# Mutating a minibinder against a Bacteroidaceae cyclase

The target is a cyclase from Bacteroidaceae, or possibly one domain of it.

Target sequence: MYQQETITKELHLQLSDENLAQFELDAKETERLGHIGTHMDCYMEAPRYKEYVTDAVVVDCRNGLPADEYFNNLDIEGKALVLYTGNMATNDYATKDFFMFDMKLNWDSLAALLYNHPKFILIDSHGLGMFSQHRLFDMECEKNGCFLIMCLMLEGEEILNIKKLKIEIDKEMPSTGKPCRVYGF

Starting binder sequence: MVKFSKMTNKEIYKYLEKKVAELFKENGSLDHESLDKLIKSILEEGDFSPDSLLFLHQFFKDN

The two are predicted to dock like this:
């Protein structure tokens, strides 16, 4: 008898055939260009498995990141923490407005996100913090046993009702950015 | 205004390397506040296609 999942929602960006072909060409030439579309950053080591099914806690960040104390009380140990910012819903992927989106996340905010030891942090934006902080913040997550997945496709109020994720990772991609497929239940 | 939309990825790479190197020489270091100001200036003033914006993003994730 099933308990919870009656509807599966795809939460990853669907790339055009032209973008996918360009992605494959760039990956062959530079080995650095796996950071396109919905992907996981892996600077230190890849995750152990190609697929994870985990409980998820969705935090509504569409009006800004909650105060640090909010995250201290979340039951997220070993789970997926989903930050629903609204960026992917309101700004087209790979546009100036998409990349200029700033949640004003800093080192103290990052520490709060990691406080209860989530296994994954997922976000519907270009990363944690702004461009200069992405690698540093991602590596801090990895040092804490947490992997970041970004550029999630989140839209609508039903996102707040997601309780579980299935995360599929192309961990053999020879890049620090590993393409992902993400499904919410 | 730099027309990134009309540049190859190699040309963009060389441009970005030069700008980061100039910032390092001026400051003696690459602090995040200075880098963020440079990146925001490039985003605001540059002419981009989606592909050139993706390349810009990926450049700073690797550096």
């Amino acid at each position: 008898m099933y308990q919870q999942e009656t509807i599966t929602k795809e939460l990853h960006l669907q790339l055009s055939d032209e973008n996918l072909a360009q992605f494959e060409l760039d990956a062959k030439e530079t080995e650095r260009l796996g950071h396109i579309g919905t992907h996981m950053d892996c600077y230190m080591e890849a995750p152990r498995y190609k697929e994870y099914v985990t409980d998820a806690v969705v935090v509504d960040c569409r009006n800004g990141l909650p105060a640090d104390e909010y995250f201290n009380n979340l039951d997220i140990e070993g789970k997926a923490l989903v930050l629903y910012t609204g960026n992917m819903a309101t700004n087209d992927y790979a546009t100036k407005d998409f990349f200029m989106f700033d949640m004003k996340l800093n080192w103290d905010s990052l520490a709060a996100l990691l406080y209860n030891h989530p296994k994954f942090i997922l976000i519907d934006s270009h990363g944690l913090g702004m461009f200069s902080q992405h690698r540093l913040f991602d590596m801090e997550c990895e040092k804490n046993g947490c992997f970041l997945i970004m550029c999630l496709m989140l839209e609508g109020e039903e996102i707040l009702n997601i309780k579980k994720l299935k995360i599929e990772i192309d961990k053999e991609m020879p890049s620090t950015g590993k393409p992902c497929r993400v499904y919410g239940f | 205004m730099v027309k990134f939309s009309k540049m190859t990825n190699k040309e963009i790479y060389k441009y970005l390397e030069k700008k980061v190197a100039e910032l390092f020489k001026e400051n003696g270091s690459l602090d995040h506040e200075s880098l963020d100001k440079l990146i925001k200036s490039i985003l605001e003033e540059g002419d981009f296609s989606p592909d050139s914006l993706l390349f810009l993003h990926q450049f700073f994730k690797d550096n």

All the structures and outcomes below are computational predictions about the binding interface, not measurements.

## D62L

The binder's D62, near the end of helix 3, lies against target R32 and forms a salt bridge with it. Swapping it for leucine is predicted to boost binding, and this mutant becomes the incumbent, the best design so far and the base for the next mutation.

Leucine gives up the salt bridge but still touches R32, now joined by binder F55, while binder Q58 gains a hydrogen bond to the backbone of target G34. Arginine has a long hydrocarbon stem, so nonpolar contact may be worth more here than pairing charges.

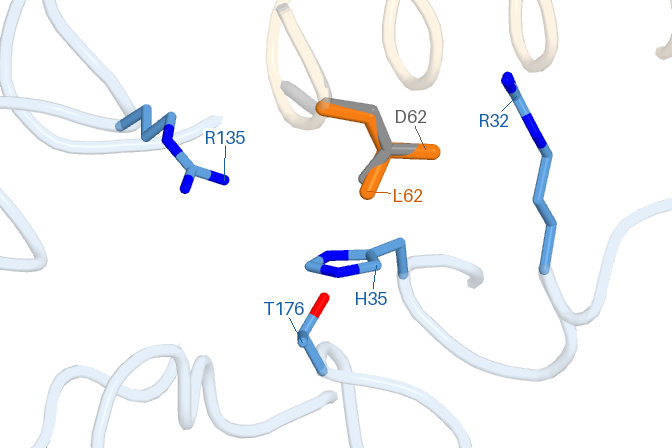
D62L near target R32, H35, R135 and T176, with the old side chain in gray, the new one in orange and target residues in blue. Each close-up shows one of several predicted models, with close polar atoms joined by dashes; the text goes by what most predictions agree on, which may be fewer bonds.

## L43I/P50S

In helix 2, binder L43 touches target M100 and hydrogen-bonds through its backbone to target K96. Binder P50, in helix 3, only grazes target A94. With isoleucine and serine in their places, predicted binding is essentially unchanged, so the incumbent stays.

I43 adds contact with target F131, and S50 hydrogen-bonds to the backbone of A94. However, binder L56 and H57 leave F131, and binder F48 leaves K96. These changes may simply cancel.

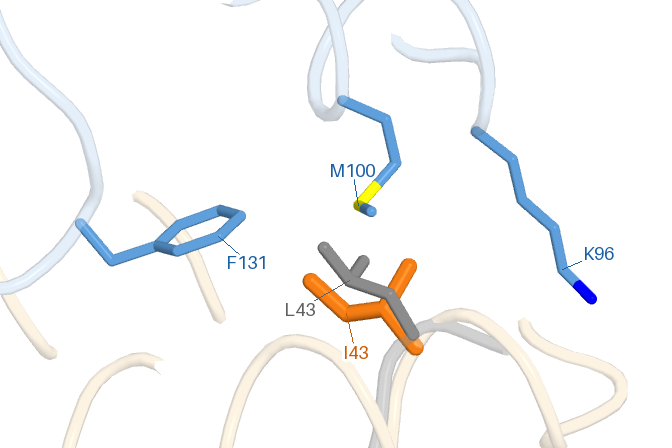
The L43I mutation beside target K96, M100 and F131.

## N9G/D51R

Binder N9, in helix 1, hydrogen-bonds to target D26, while binder D51, in helix 3, has no consistent partner. Changing them to glycine and arginine brings a large predicted gain, and both mutations carry forward.

R51 forms a salt bridge with D26, and G9 just brushes target T30. Binder F55 shifts from target R32 to F23 and D26, and binder K10 meets target E29. Turning a negative charge positive beside an acidic patch is a plausible explanation, though the credit cannot be divided between the mutations.

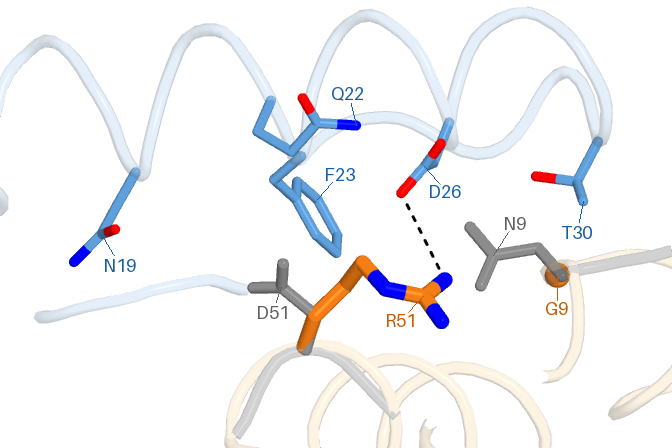
N9G and D51R with target N19, Q22, F23, D26 and T30.

## L56R

Binder L56, in helix 3, rests against the ring of target F131. With arginine here, the modelled interface deteriorates sharply.

R56 loses F131 and only skims target A94 and F99. In helix 2, binder L43 and E44 come away from target M100, and L43 loses its backbone hydrogen bond to target K96. A charge probably fits poorly among these nonpolar groups and unsettles the neighboring helix.

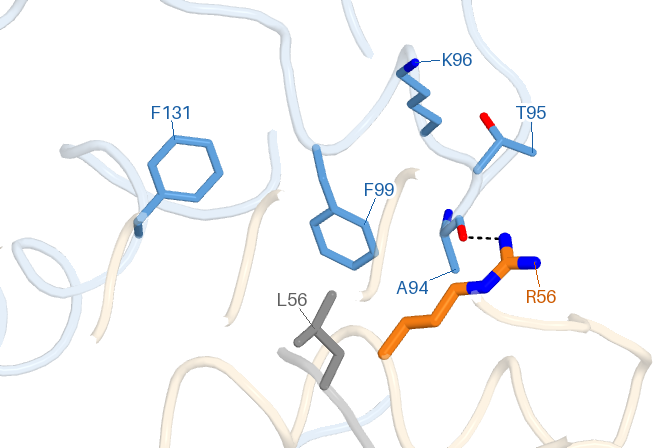
L56R among target A94, T95, K96, F99 and F131.

## L53P

A turn earlier in helix 3, binder L53 contacts target T95 and F99. Proline at this position is predicted to diminish binding and is not kept.

P53 retains both partners and adds target A94, but its binder neighbor L54 loses target Y93 and A94. Proline is shorter than leucine and lacks the backbone NH that helices use for hydrogen bonding, so both reduced reach and local distortion could contribute.

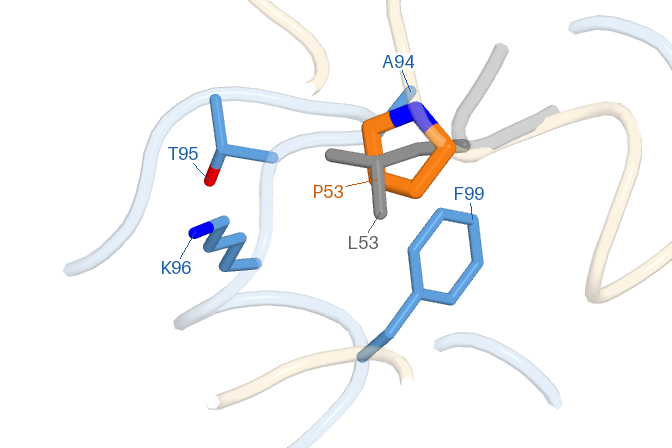
L53P next to target A94, T95, K96 and F99.

## L54F/L56D

Binder L54 touches target F23, Y93 and A94, while L56, on the same helix, touches target F131. Making the first phenylalanine and the second aspartate produces a large predicted loss.

This mutant cannot be placed reliably on the target, so there are no new contacts to interpret. A charge at position 56 is a reasonable suspect given L56R, but the bulkier ring at 54 may share the blame.

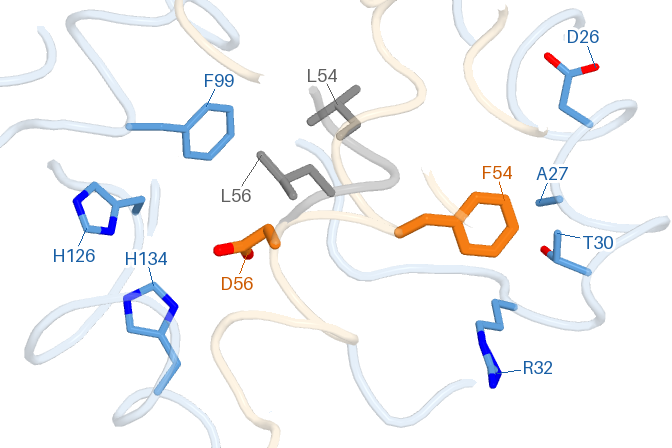
L54F/L56D laid onto the earlier design's pose, with target D26, A27, T30, R32, F99, H126 and H134.

## H57L

In helix 3, binder H57 nestles among target F99, H126, F131 and H134, hydrogen-bonding to H134 and the backbone of H126. The modelled interface deteriorates when leucine replaces it, and the incumbent stands.

Of those partners, L57 keeps only F99, and binder L43 and E44 also lose target M100. Leucine has neither a flat ring nor side-chain hydrogen-bonding groups, which suggests that being hydrophobic is not enough at this site.

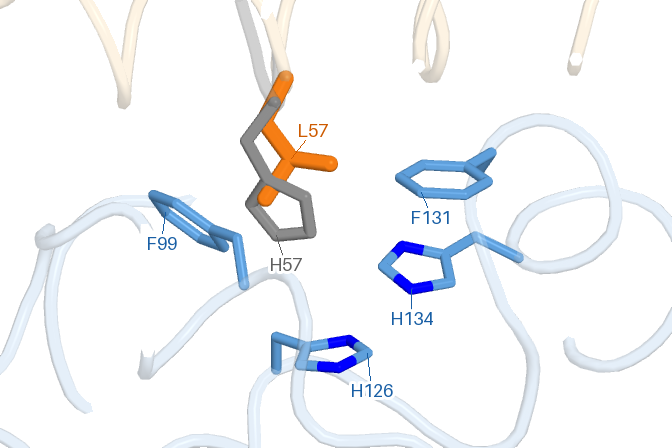
H57L with target F99, H126, F131 and H134.

## L56K

This mutant replaces binder L56, the neighbor of target F131, with lysine. The result is a large predicted loss.

No trustworthy binding arrangement emerges. Still, arginine, lysine and aspartate (the last alongside L54F) have all fared badly here, so the position probably needs a nonpolar side chain, whether to meet F131 or to support the binder's own fold.

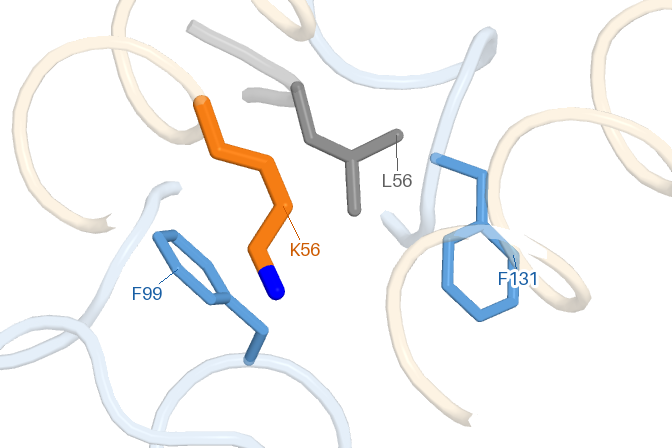
L56K near target F99 and F131.

## L53V

Here valine takes over from binder L53, which lies against target T95 and F99. The swap is predicted to diminish binding, so leucine remains.

V53 keeps F99 and trades T95 for target A94. Farther along, binder H57 loses target H126, and binder Q58 loses a hydrogen bond to the backbone of target R32. Like proline, valine is shorter than leucine and less suited to a helix, so it may shift how helix 3 sits.

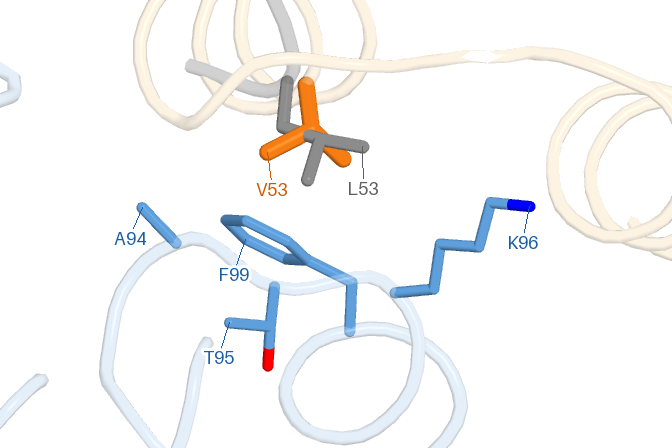
L53V beside target A94, T95, K96 and F99.

## F48V

Binder F48 sits in the loop between helices 2 and 3, touching target K96. Shrinking it to valine is predicted to diminish binding greatly.

V48 still reaches K96, but the backbone hydrogen bond from binder G46 to that lysine disappears, as does the one between binder D36 and the backbone of target S132. The large ring may brace the loop and helices, a job that its direct target contact would not reveal.

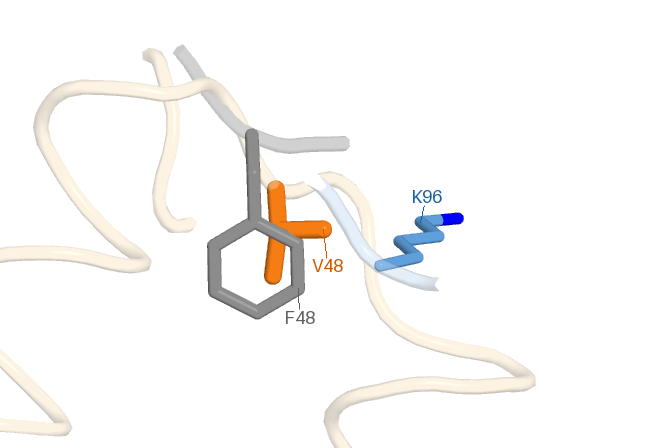
F48V alongside target K96.

## E44D

At the end of helix 2, binder E44 leans on target M100. Aspartate, with the same charge and one less methylene group, gives a predicted loss.

D44 makes only glancing contact with target K96 and M100, and binder H57 loses its hold on target H126. Since the charge is preserved, glutamate's length, or its greater preference for helices, is probably what matters.

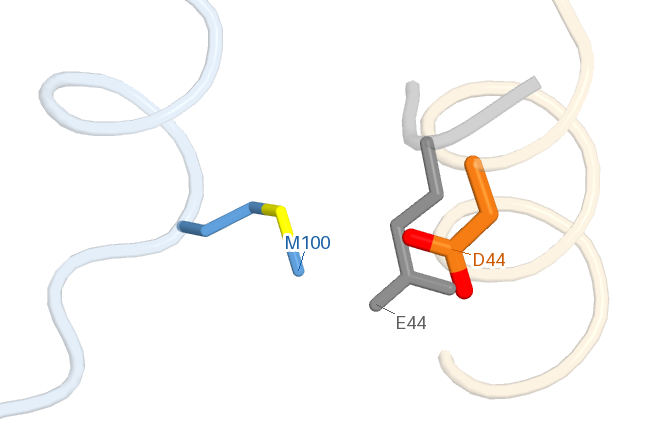
E44D next to target M100.

## L43W

Binder L43, which contacts target M100 and hydrogen-bonds through its backbone to target K96, now becomes tryptophan. The modelled interface deteriorates severely, and the incumbent is retained.

W43 keeps that bond and spreads across target K96, F99 and M100. Elsewhere, binder L35, E44 and L54 lose target S132, M100 and Y93, respectively. The bulky ring may act as a wedge, gaining local contact at the expense of the wider fit.

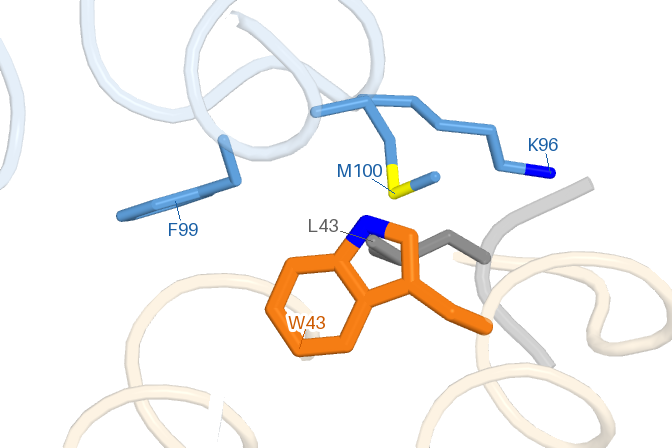
L43W with target K96, F99 and M100.

## L43I

The same binder leucine, beside target K96 and M100, changes to isoleucine, this time with P50 left alone. This yields a predicted gain and a new incumbent.

I43 keeps the backbone hydrogen bond and touches K96, M100 and target F131. Binder D36 and K40 also reach F131, and the backbone of binder E44 bonds to K96, although helix 3 sheds some contacts. Different branching at the same size seems to seat helix 2 more snugly. The neutral result for L43I/P50S could reflect either a cost of P50S or the absence of N9G/D51R in that mutant.

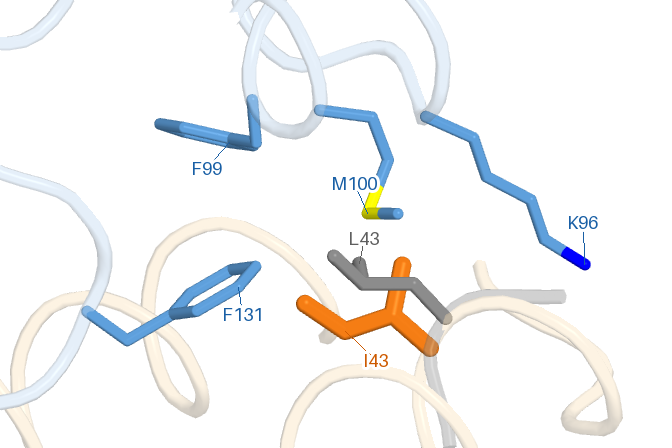
L43I among target K96, F99, M100 and F131.

## L54Y/Q58T

In the incumbent's helix 3, L54 touches target F23 and I36, while Q58 touches target R32 and hydrogen-bonds to the backbone of target H35. Substituting tyrosine and threonine, respectively, is predicted to diminish binding, and neither is kept.

Y54 adds contact with R32 and H35 and hydrogen-bonds to the backbones of R32 and I36. T58 bonds to R32 but no longer to H35, and binder L62 also loses H35. Those losses may outweigh the additions, but the contacts do not clearly explain the result or single out either mutation.

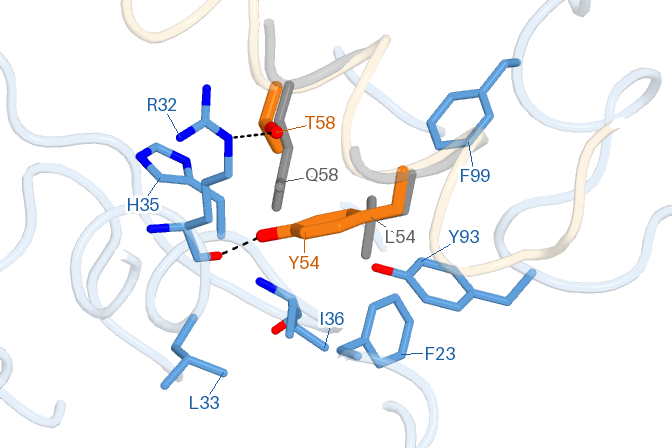
L54Y/Q58T with target F23, R32, L33, H35, I36, Y93 and F99.

## Y13E

Binder Y13, in helix 1, makes no lasting contact with the target in the incumbent. When it becomes glutamate, the modelled interface improves, and this mutant takes over as incumbent.

E13 has no steady partner either. Around target R32, binder Q58 and the backbone of binder F55 gain hydrogen bonds, while binder L62 loses contact. With no direct contact to explain it, the effect may come from longer-range electrostatics or a small shift of the helices.

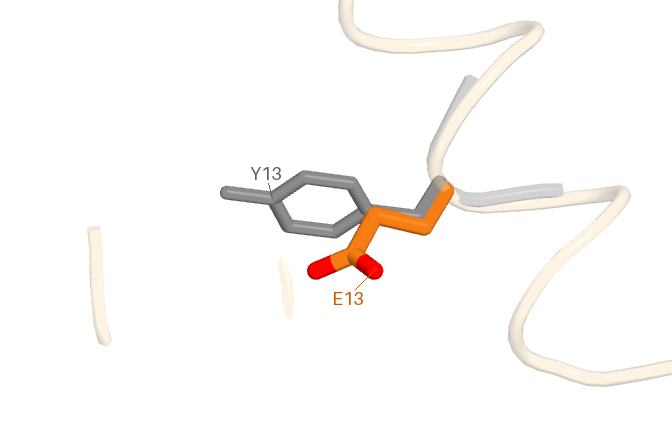
Y13E, with no target residue close enough to be drawn.

## G9F

Binder G9, in helix 1, now hydrogen-bonds through its backbone to target D26. Installing phenylalanine leads to a predicted loss, so glycine stays.

F9 lies against D26 without that bond. Binder P50 loses target F23 and A94, and binder R51 loses target L25. A large nonpolar ring is a poor partner for a carboxylate, and it may also nudge the start of helix 3 away.

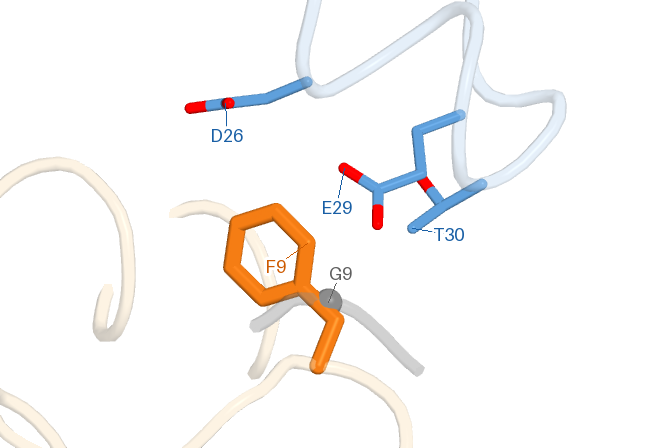
G9F near target D26, E29 and T30.

## N9G/Y13E/L43I/D51R/D62L

The best design in the series combines these five mutations, for a large predicted gain over the start and a confidently modelled interface.

Final binder sequence: MVKFSKMTGKEIEKYLEKKVAELFKENGSLDHESLDKLIKSIIEEGDFSPRSLLFLHQFFKLN

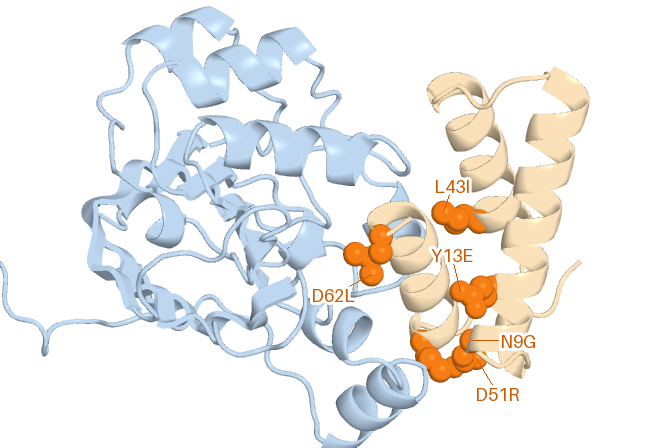
The whole final complex, with the target in pale blue, the binder in pale orange and the side chains that differ from the start as orange spheres.

## What this target wants from a binder

The predictions favor a binder whose helices 2 and 3 fit closely around target K96, F99, M100 and F131, with binder H32, L35 and D36 holding target S132 and binder I39 and K40 meeting F131. In this region they prefer isoleucine at binder position 43, glutamate over aspartate at 44, the large ring of F48, and leucine at 53 and 56. Histidine is preferred to leucine at 57. The roles of L56 and H57 may be partly indirect, since in the final model L56 has no steady target contact and H57 touches only F99.

Near the target's acidic D26, the predictions favor binder G9 and the positively charged R51, introduced as a pair. Around target R32 and H35, they favor a nonpolar L62 on the binder, and L54 with the hydrogen-bonding Q58 over the tyrosine and threonine combination. Binder K61 supplies a salt bridge to target D41, and glutamate is preferred to tyrosine at binder position 13 despite having no direct partner.

The binder changes that the predictions disfavor most are a charge at 56, tryptophan's bulk at 43 and the much smaller valine at 48. They also argue against shortening 44 or 53 and against a large ring at 9.